Engineer: A tyrosine sits in a loop of our target, a cysteine desulfurase from Vagococcus, and a nanobody meets it with both side chains and backbone.

The target sequence is MAFEQATSVLGSPVQYKMSPQAKRYTFKDLGFSETKQGNLQFDRALDMTVSKTGPRFKITVAKDLQTLKMGVTTPNGLKQINIYEKEEHAELRQNLEYMLNEMVSRGCFEVIS

The starting nanobody is QVQLVESGGGLVQAGGSLRLSCAASGSISYILLMGWYRQAPGKQREVVATSVSSFITTYADSVKGRFTISRDNDKNTVDLQMNNLKPEDTADYYCRAFVSSYGSKAEDYWGQGTQVTVSS

Here is the predicted structure of the unmutated complex.
């Protein structure tokens, strides 16, 4: 995955971009961590458990808050998972939407559809 | 499996109002996106307004302040209130829904369209 000005989760029709109103402290309140390079990273189990074996929702925001990358991956991060292609992922899709809606509501991202 | 039924189009004079309605029916557990798109003769289909997860909305610049999208997740409906209509709003209006159903993949559905004509 590469940093983009607008991106979406594989299989989703909804694209997201950085909000011009985004603030670093809001990302930290939402559970992002800062890297040595100054980027912001988010990583959560998509099944909303403490399990380490299921799909993970990951976001990286560049330190200048102008670009981002996001995706649902295997636990080791090596493969993207399309959670829109199989019936068994219906609850995961709802969980993804819940987290993204909170980030939009807090002014971190904006939707482009 | 899922059907979108649109209503509310018609002929209206400039400055008037119309309300479009779209109902989704069938095997639905979750609708990620519902929205309204339009296509005028000789032009490409364009987004008018969308609702993502019931409280996040987007609007085309040309309709901001005049059109209001509203969504009812209990009824699986999306409405478009169109006020202060202008001749340039004349188009076929299409409902779209990206639907996740328990036991199936997520898919896009489109309505058949409803014509809006705004006379000057």
């Amino acid at each position: 995955m590469a940093f983009e000005q607008a991106t979406s989760v594989l299989g989703s029709p909804v694209q997201y971009k950085m909000s011009p109103q985004a603030k670093r402290y809001t990302f930290k309140d939402l559970g992002f961590s800062e890297t040595k390079q100054g980027n912001l990273q988010f990583d959560r189990a998509l099944d909303m458990t403490v399990s380490k074996t299921g799909p993970r929702f990951k976001i990286t925001v560049a330190k200048d808050l102008q670009t981002l990358k996001m995706g649902v991956t295997t636990p080791n991060g090596l493969k993207q998972i399309n959670i829109y292609e199989k019936e068994e992922h219906a609850e995961l899709r709802q969980n993804l939407e819940y987290m993204l809606n909170e980030m939009v509501s807090r002014g971190c991202f904006e939707v482009i559809s | 499996q899922v059907q979108l039924v649109e209503s509310g189009g018609g002929l209206v004079q400039a400055g008037g109002s119309l309300r479009l309605s779209c109902a989704a029916s069938g095997s639905i557990s979750y609708i990620l996106l519902m929205g309204w798109y339009r296509q005028a003769p000789g032009k490409q289909r364009e987004v008018v307004a969308t609702s993502v997860s019931s409280f996040i909305t987007t609007y085309a610049d040309s309709v901001k302040g005049r059109f209001t999208i509203s969504r009812d997740n209990d009824k699986n409906t999306v409405d478009l209130q169109m006020n202060n209509l202008k001749p340039e709003d004349t188009a076929d209006y299409y409902c779209r829904a990206f639907v996740s159903s328990y036991g199936s993949k997520a898919e896009d559905y489109w309505g058949q369209g409803t014509q809006v004509t705004v006379s000057s």

How do they fit together?

Analyst: All structures and outcomes here are computed, not measured. Numbering runs sequentially along each chain, with no antibody scheme. That tyrosine is target Y84, contacted by the binder's CDR3. CDR1 and CDR2 meet a target helix bearing Q94, E97 and N101, and CDR2 also reaches target V111 and S113. Each mutant is built on the best design so far, the reference.

Engineer: Is F98P with S104Y a stronger binder, a weaker one, or no change?

Analyst: Much weaker, by prediction. In CDR3, F98 lies against target P13 and Y84, and the S104 backbone hydrogen-bonds to target R93. The mutant has no reliable pose. Losing the aromatic ring may matter, but the two swaps can't be separated.

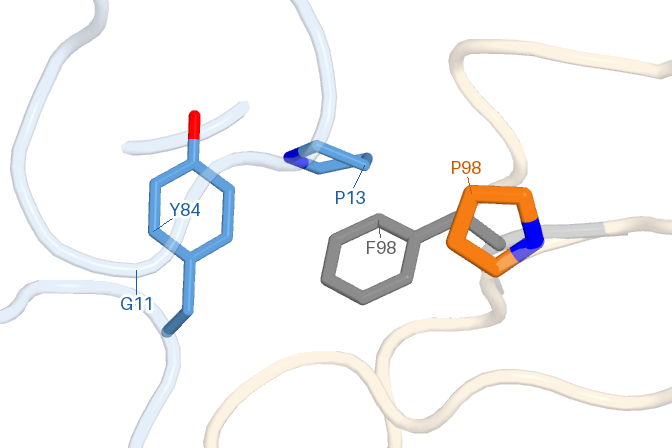
F98P overlaid on the earlier pose near target G11, P13 and Y84, with the old side chain gray, the new one orange and target residues blue. Throughout, dashed lines are the polar contacts of just the one model drawn; the discussion ignores those that don't recur across predictions.

Engineer: I need a binder at least as good as the reference. Does L32Y clear that bar?

Analyst: Yes, it is predicted to surpass it, and becomes the reference. In CDR1, leucine contacts target P13, V14 and E97. Tyrosine keeps E97, rests against Y84 and R93, and hydrogen-bonds to R93. Binder S100, S104 and A106 give up contacts with R93, while L33 gains target V14 and F98 gains target S12. A ring with a polar tip seems to suit this partly aromatic, partly charged spot.

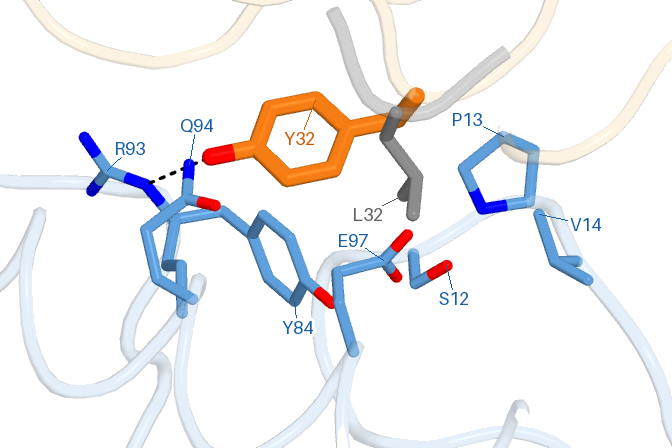
L32Y among target P13, V14, Y84, R93 and E97.

Engineer: How does F55I with S104G compare with the reference?

Analyst: It probably outperforms it, so both swaps are kept. CDR2 position 55 touches target N101 with either side chain, position 104 still only grazes target E87 and R93, and binder S53 gains contact with target E97. A smaller side chain or a more flexible CDR3 might help the loops settle, but neither swap is isolated.

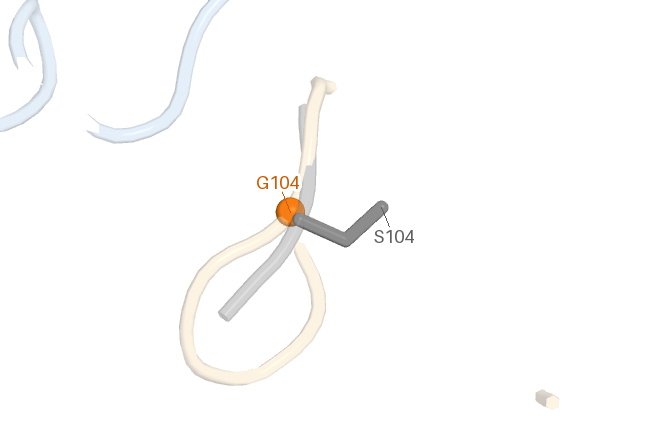
S104G, with no target residue close enough to draw.

Engineer: Could F98A cost the binder some of its grip?

Analyst: Yes, the predicted grip loosens sharply, and no dependable pose remains. F98 spans target S12, P13 and Y84, and a methyl group presumably leaves that space unfilled.

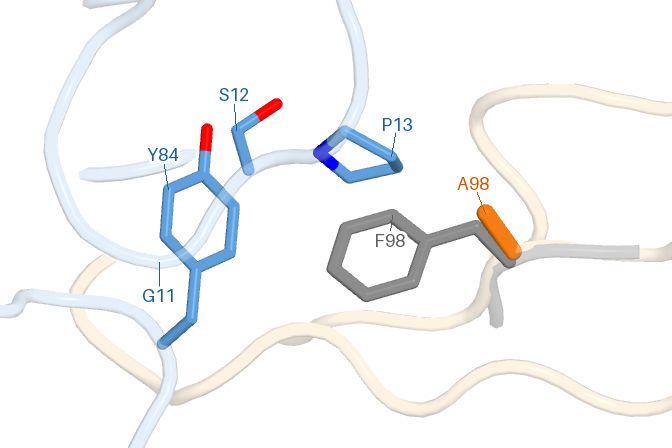
F98A overlaid on the earlier pose, beside target S12, P13 and Y84.

Engineer: Does Y30R with Y32D improve recognition of the target?

Analyst: No, predicted recognition is far worse, and the pose becomes uncertain. In CDR1, Y30 contacts and hydrogen-bonds to target E97, while Y32 engages target Y84 and R93. The new charges look complementary to E97 and R93, but apparently can't replace what the rings provide.

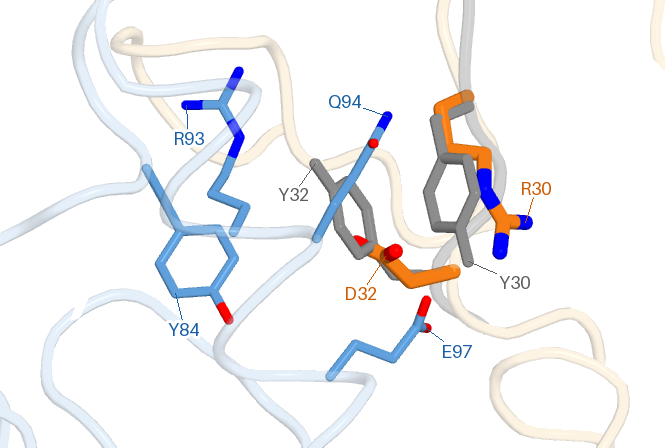
Y30R and Y32D overlaid on the earlier pose, near target Y84, R93, Q94 and E97.

Engineer: Stronger, weaker or unchanged for R96Y with A106Q?

Analyst: Far weaker in the prediction, with no trustworthy pose. In CDR3, R96 brushes target P13, while A106 sits against target Y84 and forms a backbone-to-backbone hydrogen bond with it. Glutamine could crowd that close approach, though R96Y may contribute too.

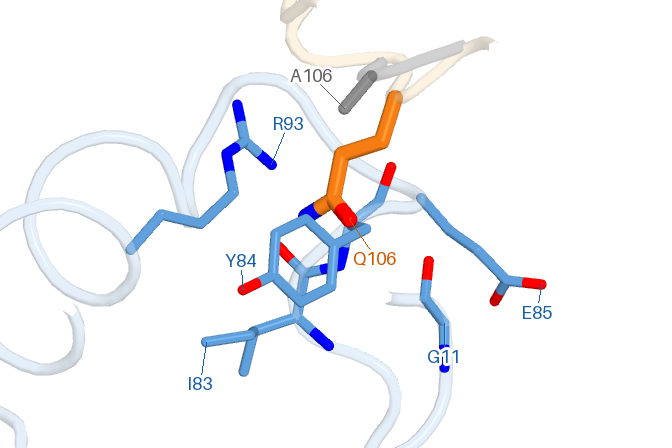
A106Q overlaid on the earlier pose, near target I83, Y84, E85 and R93.

Engineer: Is S53G with E107P at least as good as the reference?

Analyst: No, it is predicted to fall far short, and its placement is unclear. S53 in CDR2 hydrogen-bonds to target E97 and N101, and glycine has no hydroxyl to offer. E107 has no lasting target contact, but proline could distort CDR3 beside A106.

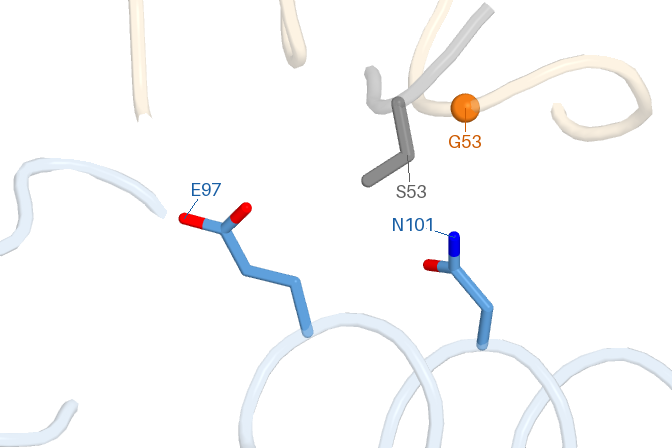
S53G beside target E97 and N101.

Engineer: How do Y30S and R96P together affect the binder?

Analyst: The mutant probably underperforms the reference by a wide margin, and lacks a convincing pose. Serine likely can't reach target E97 as Y30 does. R96 only skims target P13, but proline there might disturb the base of CDR3.

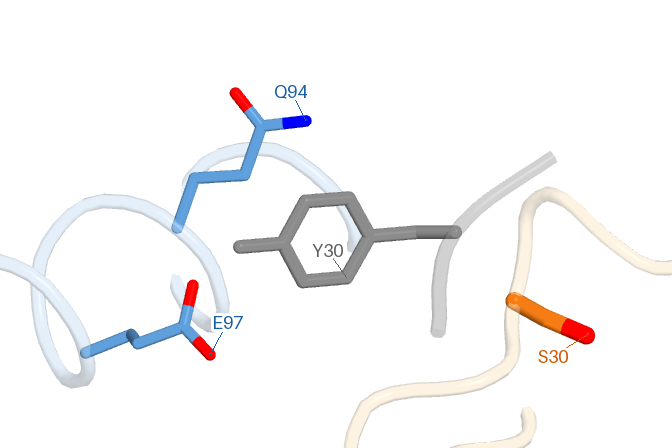
Y30S overlaid on the earlier pose, beside target Q94 and E97.

Engineer: Could T58V with Y102R loosen the grip?

Analyst: No, the modelled grip tightens, and this mutant becomes the reference. CDR2 position 58 rests on target V111 before and after, and replacing a hydroxyl with a methyl plausibly suits that nonpolar neighbour. CDR3 position 102 makes no consistent target contact either way. The contacts don't reveal which swap helps.

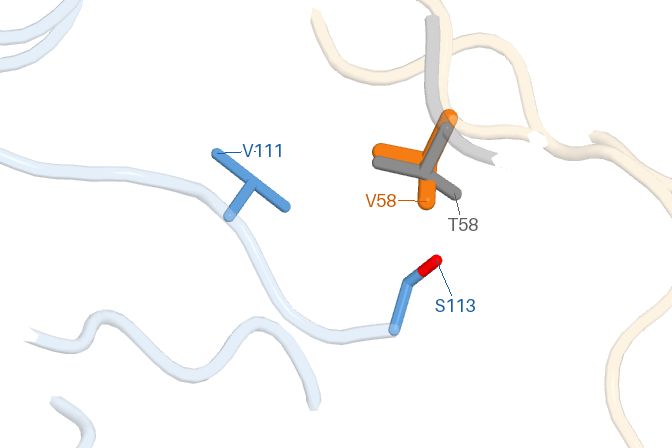
T58V beside target V111 and S113.

Engineer: Does F98T improve recognition?

Analyst: No, computed recognition worsens greatly, leaving no credible pose. Threonine is short and partly polar, probably a poor substitute for a ring lying across target S12, P13 and Y84.

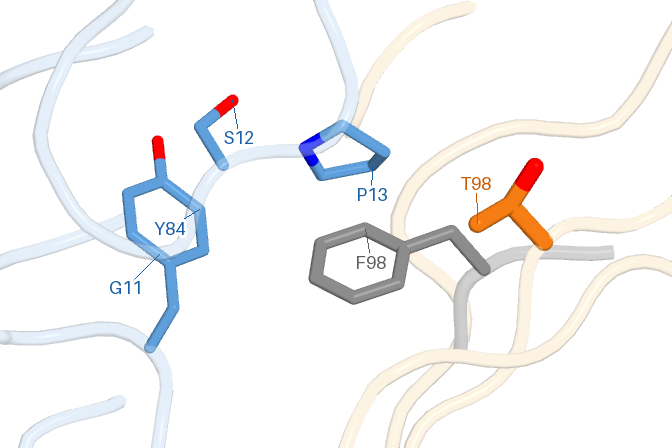
F98T near target G11, S12, P13 and Y84.

Engineer: Where does T50K with A106S fall: stronger, weaker or no change?

Analyst: It is a much weaker predicted binder. In CDR2, T50 hydrogen-bonds to target S113. Lysine still touches S113 but bonds to the backbone of target I112 instead. S106 keeps alanine's contacts with target Y84. Elsewhere, binder V58 gains target S113 and G103 bonds to target E87, but Y30 loses target Q94 and F98 loses target S12. The binder may be shifting at its aromatic residues' expense, through either swap.

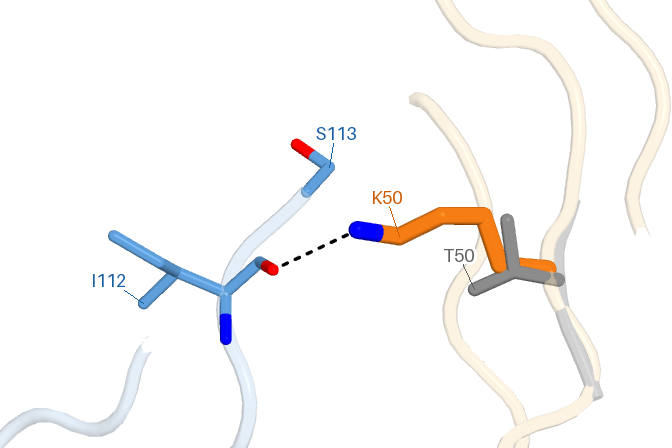
T50K beside target I112 and S113.

Engineer: Does F98L at least match the reference?

Analyst: No, it is expected to fall well below it, and no pose is convincing. Leucine is hydrophobic and fairly large, so greasiness alone seems insufficient. Target P13 and Y84 may need a flat ring against their own.

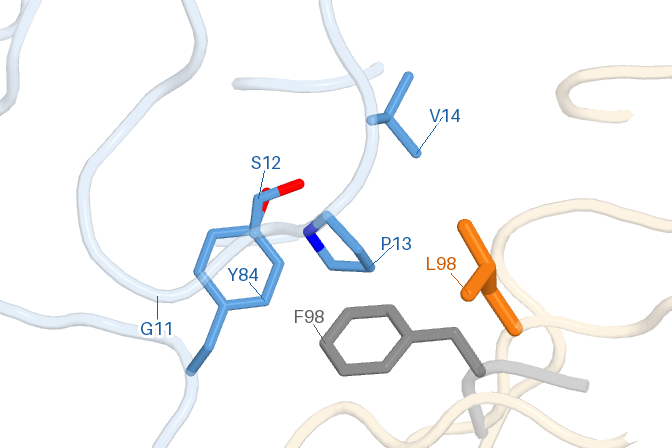
F98L near target S12, P13, V14 and Y84.

Engineer: What is the effect of I55L with F98I?

Analyst: It probably performs far below the reference, with no reliable placement. I55 touches target N101, and leucine is a modest change there. The likelier cause is losing the ring against target P13 and Y84, since the single swaps at 98 fare similarly.

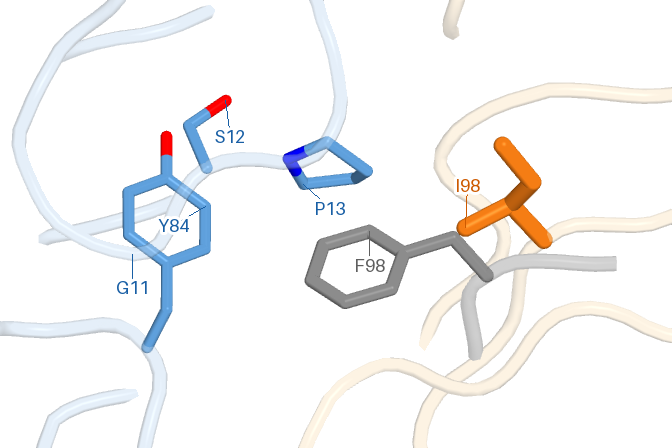
F98I near target G11, S12, P13 and Y84.

Engineer: Might Y30S with V58L cost some grip?

Analyst: Yes, a great deal in the prediction. Y30 lies against target Q94 and E97 and hydrogen-bonds to E97, whereas serine scarcely reaches Q94. L58 keeps target V111 and adds I112, but binder T50 loses its bond to target S113. Either swap could be responsible.

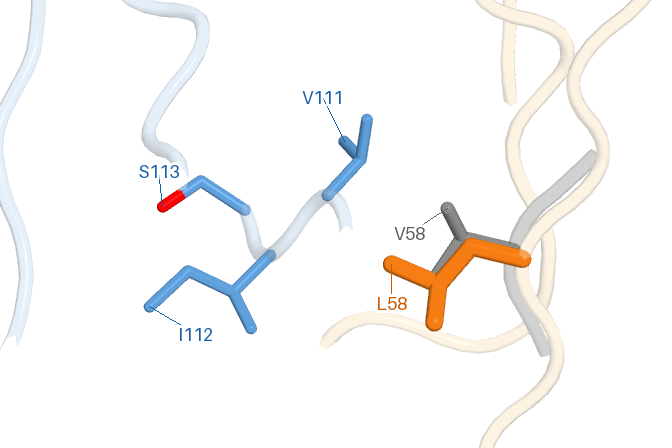
V58L near target V111, I112 and S113.

Engineer: Is the target better recognized with Y32E?

Analyst: No, predicted recognition drops steeply, and the pose is unresolved. Glutamate could in principle pair with target R93, but it lacks the ring that meets target Y84, and target E97 nearby may repel it.

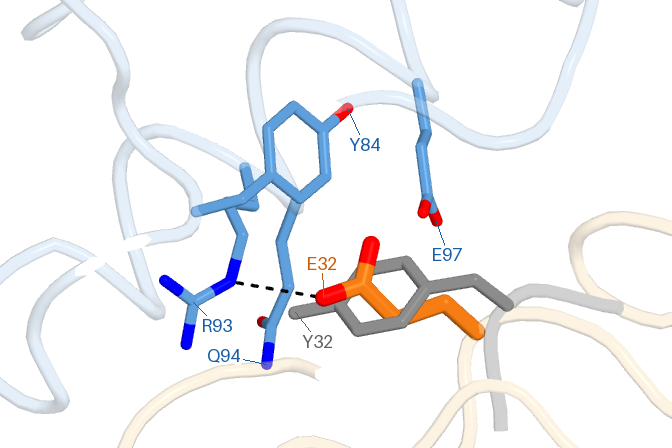
Y32E among target Y84, R93, Q94 and E97.

Engineer: Which bin does Y32R go in: stronger, weaker or unchanged?

Analyst: Far weaker, as modelled, again without a dependable pose. Arginine replaces tyrosine's hydrogen bond to target R93 with a like charge beside it. Since both charges fare badly, the missing ring is a plausible common cause.

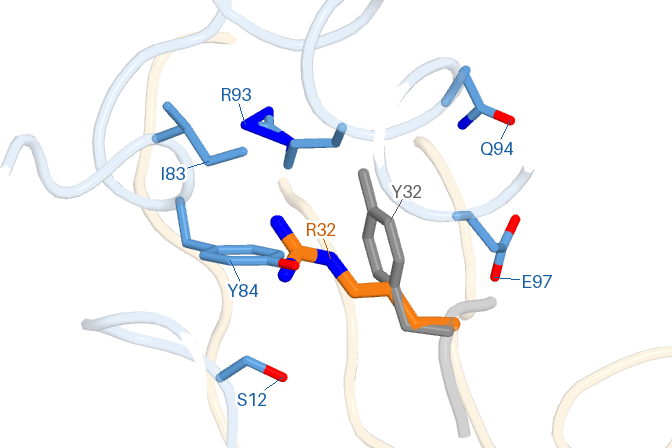
Y32R overlaid on the earlier pose, near target Y84, R93, Q94 and E97.

Engineer: Does Y32M with S54A meet the standard of the reference?

Analyst: No, the prediction puts it far below. Methionine keeps contact with target Y84 but loses R93, which binder S100 and A106 pick up. Binder Y30 and S53 no longer lie against target E97, and I55 leaves target N101. CDR2 position 54 has no persistent target contact either way, so I suspect Y32M, though it isn't isolated.

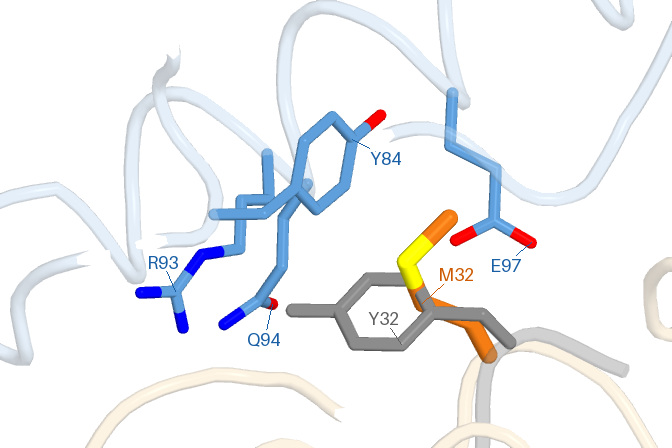
Y32M among target Y84, R93, Q94 and E97.

Engineer: How does V58Q with G104H measure up?

Analyst: It probably underperforms the reference. Glutamine leaves target V111, touches I112, and hydrogen-bonds to S113, including its backbone. Histidine loses glycine's faint contact with target E87 and R93. The new bonds may not repay the lost nonpolar contact, or histidine may hinder the loop.

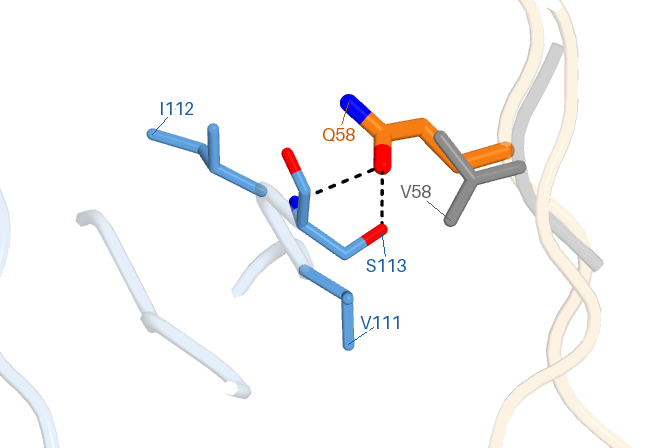
V58Q near target V111, I112 and S113.

Engineer: Could S54R weaken the grip?

Analyst: No, the predicted grip stays about as before, and the reference is unchanged. Neither side chain holds a contact with the target, which probably explains why the added bulk and charge matter so little.

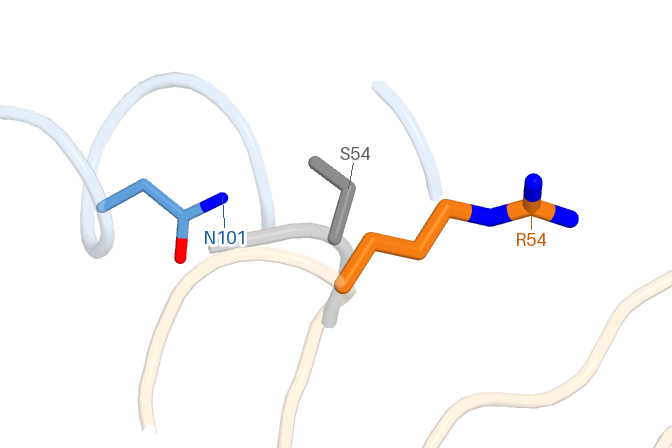
S54R near target N101.

Engineer: Which design is best overall?

Analyst: The one carrying L32Y, F55I, T58V, Y102R and S104G. It is predicted to bind far better than the start, with a confidently modelled interface.

Its sequence is QVQLVESGGGLVQAGGSLRLSCAASGSISYIYLMGWYRQAPGKQREVVATSVSSIITVYADSVKGRFTISRDNDKNTVDLQMNNLKPEDTADYYCRAFVSSRGGKAEDYWGQGTQVTVSS

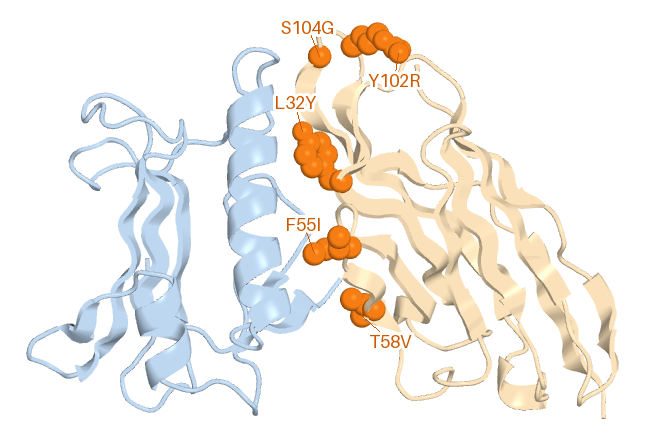
The final complex, with the target pale blue, the binder pale orange and side chains that differ from the start as orange spheres.

Engineer: What does this target want from a binder?

Analyst: The predictions favor aromatic side chains at the centre: binder F98 against target S12, P13 and Y84, and binder Y32 against target Y84 and R93, hydrogen-bonding to R93. Single swaps support both.

From paired swaps, and so less certainly, they favor Y30 on target Q94 and E97, small hydroxyl-bearing T50 and S53 for target S113 and N101, and a compact A106 whose backbone pairs with target Y84. Branched nonpolar residues appear to suit CDR2, with I55 on target N101 and V58 on target V111, alongside the unchanged I56. Glycine at 104 and arginine at 102 each arrive with another swap, so their own value is unknown. Position 54 tolerates arginine.

The predictions argue against small or aliphatic residues at 98 and either charge at 32, and suggest caution with prolines in CDR3 and longer side chains at 50 and 58. Above all, they disfavor giving up a well-seated ring for a charge that merely looks complementary.